# Substitutions in a minibinder against OPG204

The target is the soluble interferon alpha/beta receptor OPG204, from Acanthomorphata.

Target sequence: MCSSVSQDDSPKIFGPRYVRIKAHPGEQLFLHCEAFANPKDVTLIYWLVNGSFPEDLLCSDRIVESEESTLDNGAVLQRSLMLKNVTSEDFKSNFTCVVTNAAGMTQKNILLVARGKKRKHFTSRQ

Starting binder sequence: SKEVVRQLAERLSPANMAIFEEVMRKRRGASRIRREVIDKNAEILLQLAERGGSEEANRRFLRVMLAIAAQ

Computed backbone of the complex, before any changes:
């Protein structure tokens, strides 16, 4: 649905909207989201994990959203999501940064890809 | 805040205001971060309405807010 406010005024997230990040099981990992925002606009930036707020996840306090921070007199908004330790379930999860203002909504989606974990060429799980 | 709610009541149709009131009812049971997200979205909705947002644009925004509040 289009509003009288142009889609061109929607928040702009830095970089690609769909990102694959290589990670090792067990590592601490920060996921970053940065967006251009007009300082005169009310702009919201937050994270979802598989569509749920990190605070509402029942498994642990393992996934923590940072406070919003600003640069360049409020023209750049930042918010990070910290995974205290990457789990196997995280490789099946979608991490979404959502940025919203009156003109629209923009999302950044991150998937984790396992990196260099195998020590043997064909040894499967013992 | 009470001021954002008052200003929305002046600008939203009665039907859209009823949806907003339902969002605020569901907000009472929401976690802290979710409540903060809902409150910021209310401020954004006010900007949309102030800038000439159509009935349909305001309602679309309200449906997103309701989905957030209902989680």
């Amino acid at each position: 649905m289009c509003s009288s406010v142009s889609q061109d005024d929607s928040p702009k997230i830095f970089g690609p909207r769909y990102v694959r990040i290589k990670a090792h099981p067990g590592e601490q990992l920060f996921l970053h989201c940065e967006a251009f925002a007009n300082p005169k606009d009310v702009t919201l930036i937050y994270w979802l994990v598989n569509g749920s707020f990190p605070e509402d996840l029942l498994c642990s306090d393992r996934i923590v959203e940072s406070e919003e921070s600003t640069l360049d007199n409020g023209a750049v908004l930042q918010r990070s999501l910290m995974l205290k330790n990457v789990t196997s379930e995280d490789f099946k999860s979608n991490f979404t940064c959502v940025v919203t203002n009156a003109a629209g909504m923009t999302q950044k989606n991150i998937l984790l890809v396992a990196r260099g974990k195998k020590r043997k060429h064909f040894t499967s799980r013992q | 805040s009470k001021e954002v709610v008052r200003q929305l009541a002046e600008r939203l149709s009665p039907a859209n205001m009823a949806i907003f009131e339902e969002v605020m009812r569901k907000r009472r049971g929401a976690s802290r971060i979710r409540r903060e997200v809902i409150d910021k979205n209310a401020e954004i909705l006010l900007q949309l309405a102030e800038r000439g947002g159509s009935e349909e644009a305001n309602r679309r925004f309200l449906r997103v807010m309701l989905a957030i509040a209902a989680q």

All structures and binding effects here are model predictions, and experiments might show something different.

1. We begin with G52P, in a binder loop, and predicted affinity falls sharply. G52 makes no steady contact with the target, yet with proline there the model cannot place the binder reliably. Lost contacts do not explain this. Glycine allows backbone angles that proline forbids, so the loop may need that freedom. The starting design remains our template, the best design so far, on which each trial is built.

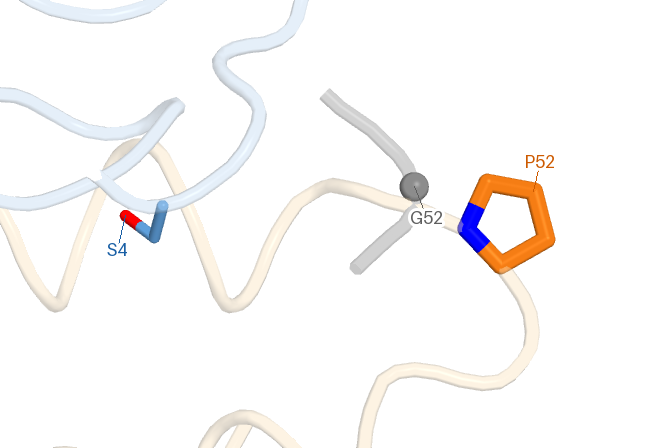
G52P is shown with target S4, with the old side chain in gray, the new one in orange and target residues in blue. Only one of the repeated predictions is pictured each time, with dashes for its possible hydrogen bonds; the description keeps to bonds found in a majority of the models.

2. K40W, in helix 3 of the binder, gives a much poorer predicted binder. The lysine lies against target V42 and L44, whereas the tryptophan variant has no dependable bound position. Those neighbors are hydrophobic, but a broad, rigid ring may not fit where a flexible chain does.

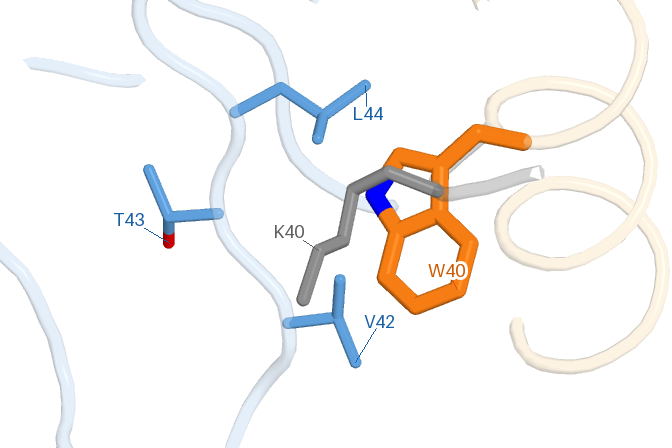
K40W appears beside target V42, T43 and L44.

3. With A57S, in helix 4, predicted affinity drops a long way. A57 has no lasting target contact, and the serine variant's placement is uncertain. The contacts offer no explanation, though serine is more polar than alanine and less suited to a helix, so it might unsettle the binder's own fold.

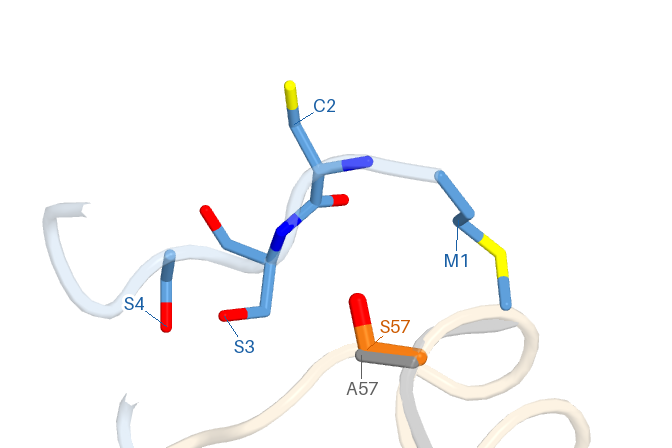
A57S is laid onto the template's pose, with target M1, C2, S3 and S4.

4. One position earlier in helix 4 we try E56I, which is a far poorer predicted binder. E56 also lacks a steady partner on the target, and no convincing complex emerges with isoleucine. Trading a charge for a branched hydrophobic group could disturb the helix, but that is conjecture.

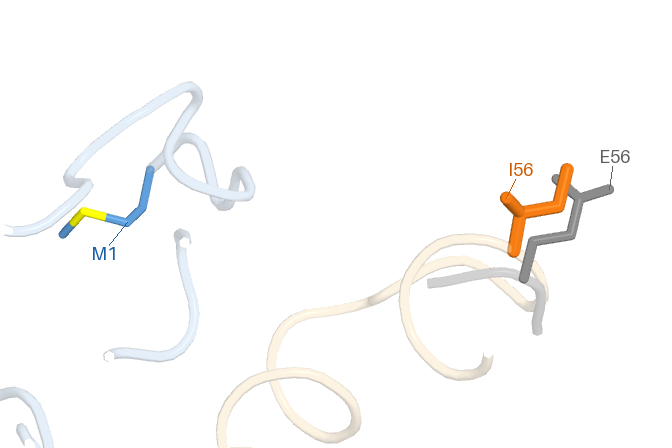
E56I is drawn with target M1.

5. I44E/Q71I changes helix 3 and the binder's last residue together, and predicted affinity falls steeply. In the template, I44 nestles among target V42, T100, N101 and A102, while Q71 touches target F53 and hydrogen bonds to the backbone of target G51. The variant cannot be placed with confidence. Burying a carboxylate in the largely nonpolar site around binder I44 is a plausible cause, although this trial does not separate the two substitutions.

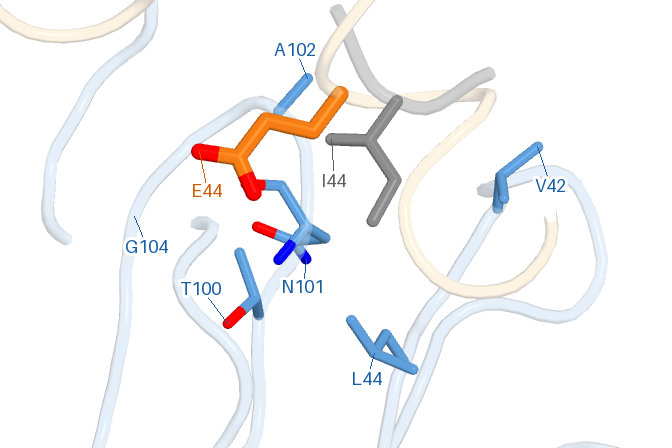
I44E is overlaid on the template's pose among target V42, L44, T100, N101, A102 and G104.

6. Next comes R34H, early in helix 3, and the result is a much poorer predicted binder. R34 rests on target F53 and forms a salt bridge with target D56. With histidine, the model finds no trustworthy binding mode. Histidine is shorter and mostly neutral, so it probably cannot serve both the aromatic ring and the acid as arginine does.

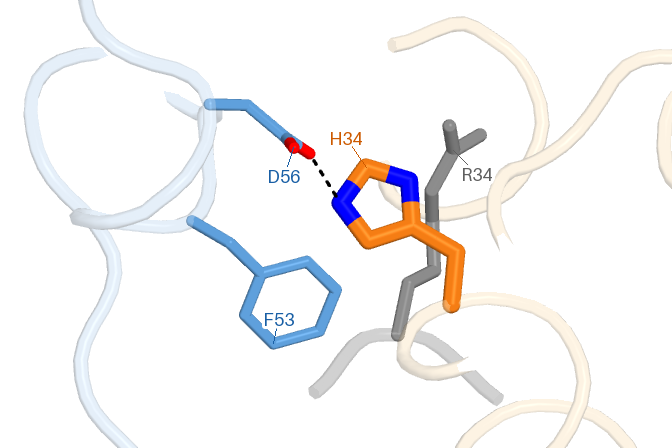
R34H is seen with target F53 and D56.

7. For I44F/F61L, in helices 3 and 4, predicted affinity falls heavily. I44 occupies the patch formed by target V42 and T100 through A102, and binder F61 meets the same T100. Both replacements are hydrophobic, yet the complex becomes ill defined. Shape may therefore matter as well as hydrophobicity, though either substitution could be responsible.

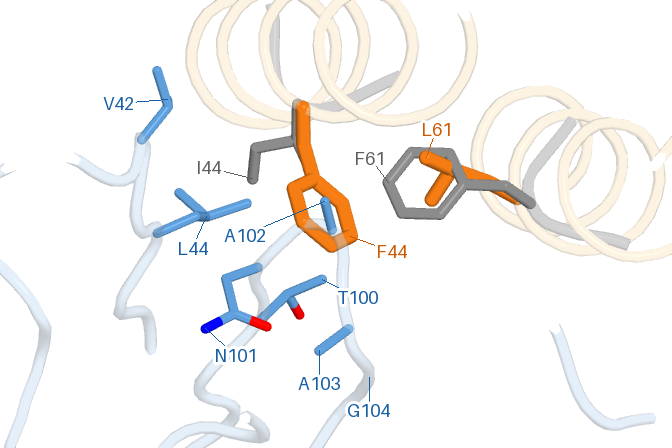
I44F/F61L is laid onto the template's pose, with target V42, L44 and T100 through G104.

8. We return to binder position 40 with K40T, and predicted affinity rises. Lysine touches target V42 and L44, while threonine keeps only L44. Elsewhere, binder R34 gains a backbone hydrogen bond to target E55, and binder I33 loses contact with target F53. Taken with the tryptophan result, this suggests that a compact side chain here lets helix 3 settle more comfortably. The K40T design becomes the template.

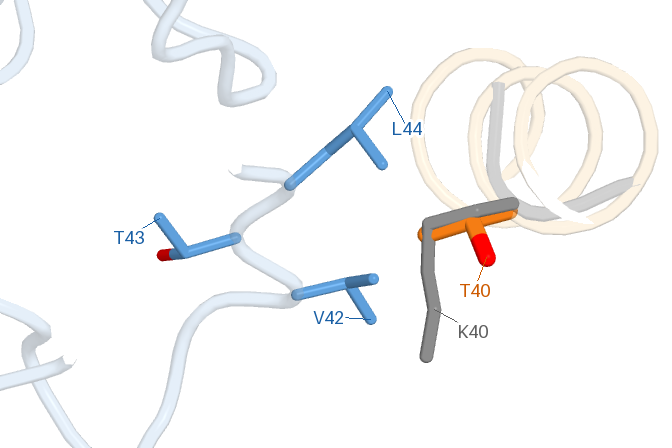
K40T is shown next to target V42, T43 and L44.

9. E43D shortens an acidic side chain in helix 3, and it makes a far poorer predicted binder. In the current template E43 leans on target V42, but the aspartate variant has no reliable placement. Since the charge is unchanged, the likely costs are the missing methylene against the valine and aspartate's weaker tendency to form a helix.

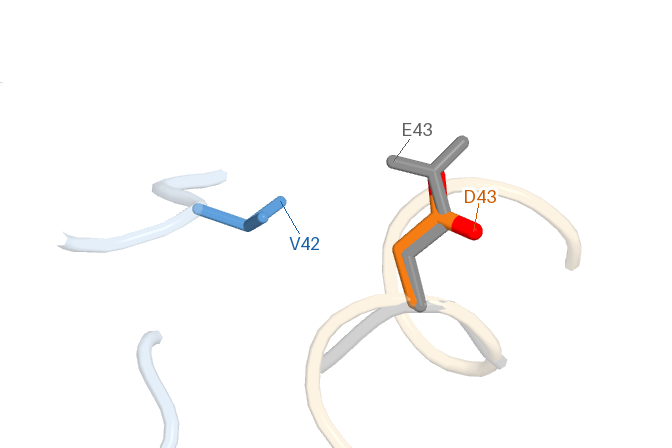
E43D is superimposed on the template's pose beside target V42.

10. I33N/R51Y alters both ends of helix 3, and predicted affinity drops sharply. I33 lies against target E55 and makes a backbone hydrogen bond to it. R51 forms a salt bridge with target D41 and a hydrogen bond to the backbone of target K40. The variant's bound position is unclear. Tyrosine cannot supply that salt bridge, and asparagine offers less nonpolar surface than isoleucine, so both may contribute.

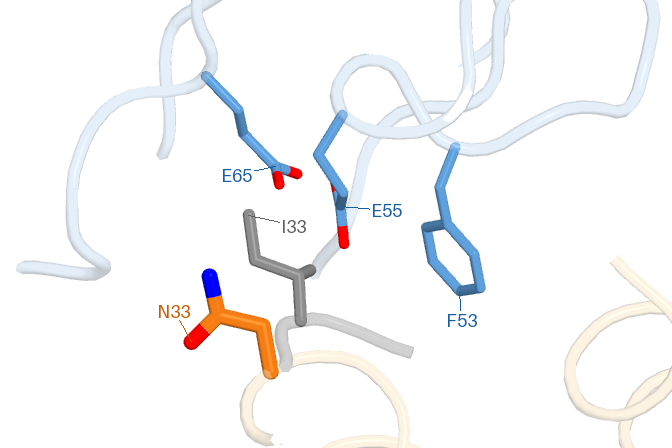
I33N is pictured with target F53, E55 and E65.

11. Now we try I33R, which gives a better predicted binder. Arginine keeps isoleucine's packing and backbone hydrogen bond with target E55. It also reaches target E65, where it packs and forms a salt bridge, and hydrogen bonds to the backbone of target I45. These gains appear to outweigh the nearby positive charge of target R79 and the loss of binder R34's backbone bond to E55. I33R joins K40T in the template.

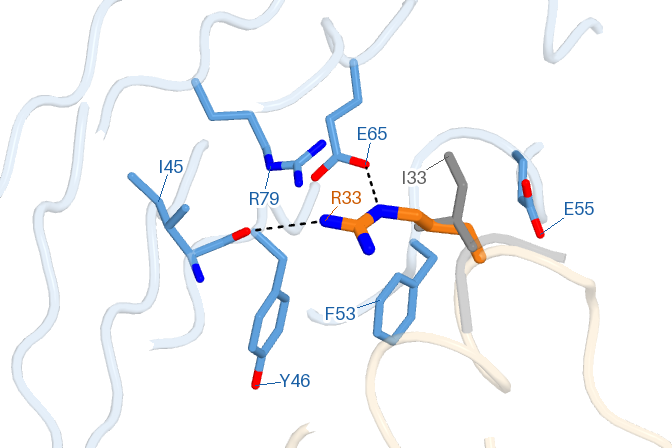
I33R is displayed among target I45, Y46, F53, E55, E65 and R79.

12. With Q47N, in the later part of helix 3, predicted affinity falls greatly. Q47 hydrogen bonds to the backbone of target K40 and V42 and lies against target D41 and V42. The asparagine variant yields no well-defined complex. It carries the same amide on a shorter stem, which probably leaves those backbone groups out of reach.

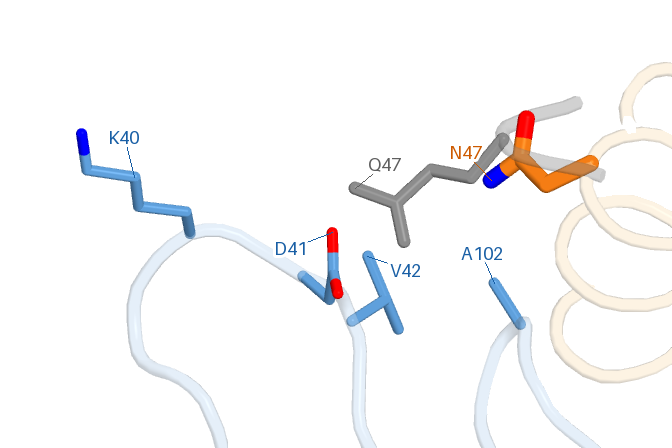
Q47N is shown with target K40, D41, V42 and A102.

13. N58V/Q71T changes helix 4 and the end of the chain, and predicted affinity rises. Neither asparagine nor valine at position 58 touches the target steadily. T71 gives up glutamine's contact with target F53 and its bond to the backbone of target G51, with no steady replacement. These contacts do not account for the gain, and we cannot credit either substitution alone. Both go into the template.

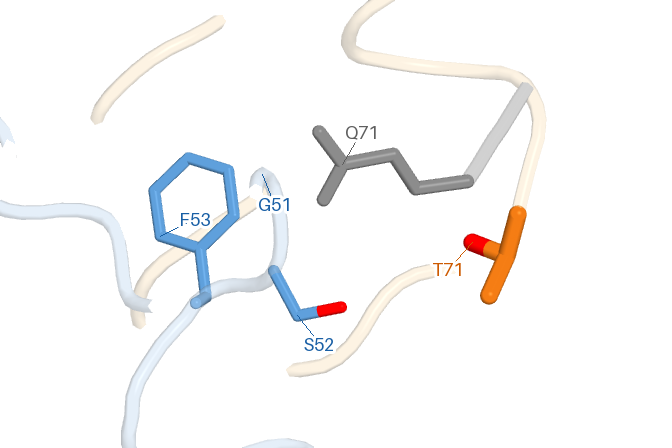
Q71T appears with target G51, S52 and F53.

14. I44Y, in the middle of helix 3, produces a much poorer predicted binder. Isoleucine fits against target V42, T100, N101 and A102, whereas tyrosine leaves the docking uncertain. This time position 44 changes alone. Along with the glutamate and phenylalanine variants, the result is consistent with a site that prefers a medium-sized aliphatic group to a charge or a ring.

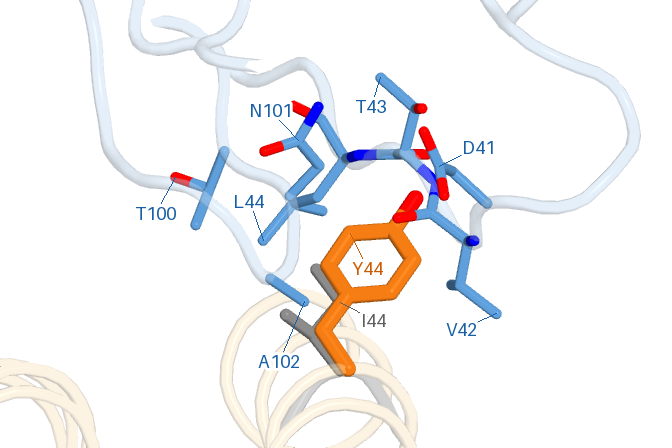
I44Y is laid onto the template's pose, with target D41 through L44 and T100 through A102.

15. We revisit binder position 47 with Q47S, and predicted affinity falls. Serine only grazes target A102, losing glutamine's packing and its bonds to the backbone of target K40 and V42. Binder E43 also loses target V42, and binder R51 loses its bond to the backbone of target K40. The penalty is smaller than with asparagine, but both results suggest that glutamine's length helps secure this target loop.

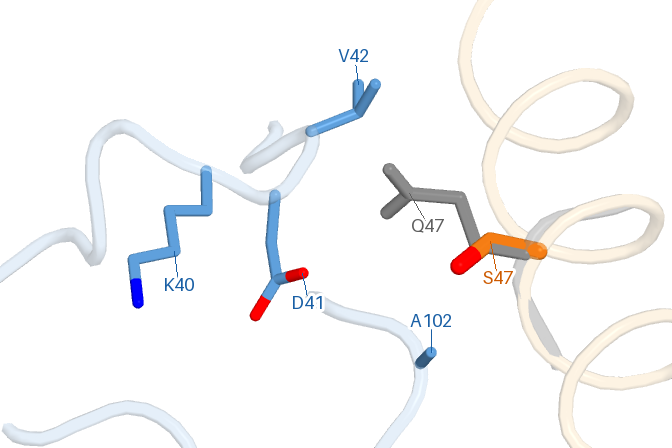
Q47S is drawn alongside target K40, D41, V42 and A102.

16. R33I/T40K restores two starting residues in helix 3, giving a far poorer predicted binder. Binder K40 regains target V42 in addition to L44. I33 merely rests on target E55, without arginine's hydrogen bonds, its salt bridge to target E65 or the contact it now makes with target F53. The reversals are not separated here, but the outcome agrees with the individual gains from K40T and I33R.

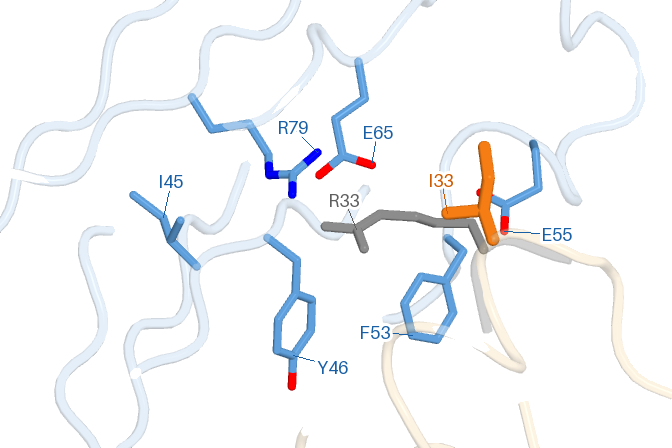
R33I is seen among target I45, Y46, F53, E55, E65 and R79.

17. R33K exchanges one positive side chain for another, and predicted affinity drops steeply. Lysine retains the contacts with target F53 and E55 and the salt bridge to target E65, and it too sits near target R79. It loses the packing against E65 and the hydrogen bond to the backbone of target I45. Charge alone therefore seems insufficient, perhaps because arginine's flat guanidinium group can engage several partners at once. The template keeps R33.

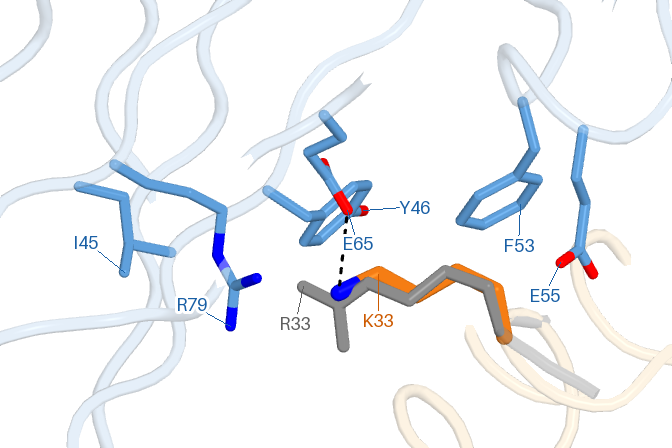
R33K is shown with target I45, Y46, F53, E55, E65 and R79.

The best design overall is the template from trial 13, carrying I33R/K40T/N58V/Q71T. It is a far better predicted binder than the starting design, and its interface is modelled with confidence.

Final binder sequence: SKEVVRQLAERLSPANMAIFEEVMRKRRGASRRRREVIDTNAEILLQLAERGGSEEAVRRFLRVMLAIAAT

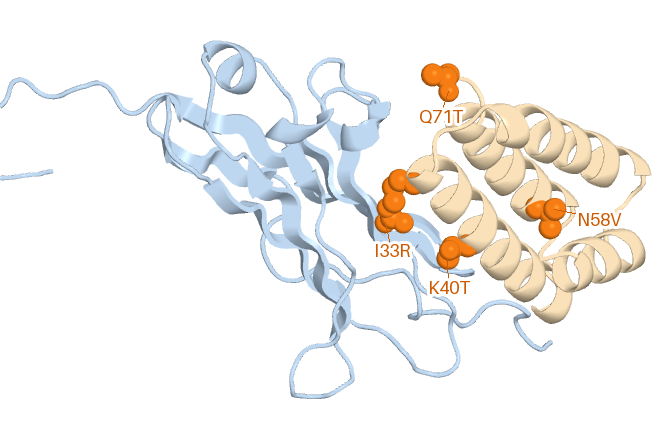
The whole final complex shows the target in pale blue and the binder in pale orange, with side chains that differ from the start as orange spheres.

So what does this target want from a binder? The predictions favor an interface carried mainly by helix 3, with positive ends and a closely fitted, largely nonpolar middle. At one end they favor arginine at binder positions 33 and 34, pairing with target E65 and D56 and lying against target F53. R33 also reaches the backbone of target I45, and binder S31 adds a hydrogen bond to target D56.

In the middle, the favored side chains are modest in size: V37 against target L44, Y46 and F53, a compact threonine at binder position 40, and isoleucine at 44 between target V42 and T100 through A102. Around the target's K40 to V42 loop, the predictions favor reach, supplied by binder E43, Q47 and R51, the last pairing with target D41. From helix 4, F61 and I68 add hydrophobic support on target T100 and F53. The roles of S31, V37, R51, F61 and I68 rest on modelled contacts, since none is changed alone.

The predictions argue against aromatic bulk at binder positions 40 and 44, probably against a charge at 44, and against shorter look-alikes at 33, 34, 43 and 47. They also favor keeping G52, E56 and A57 over the replacements tried, even though these binder residues make no steady contact with the target.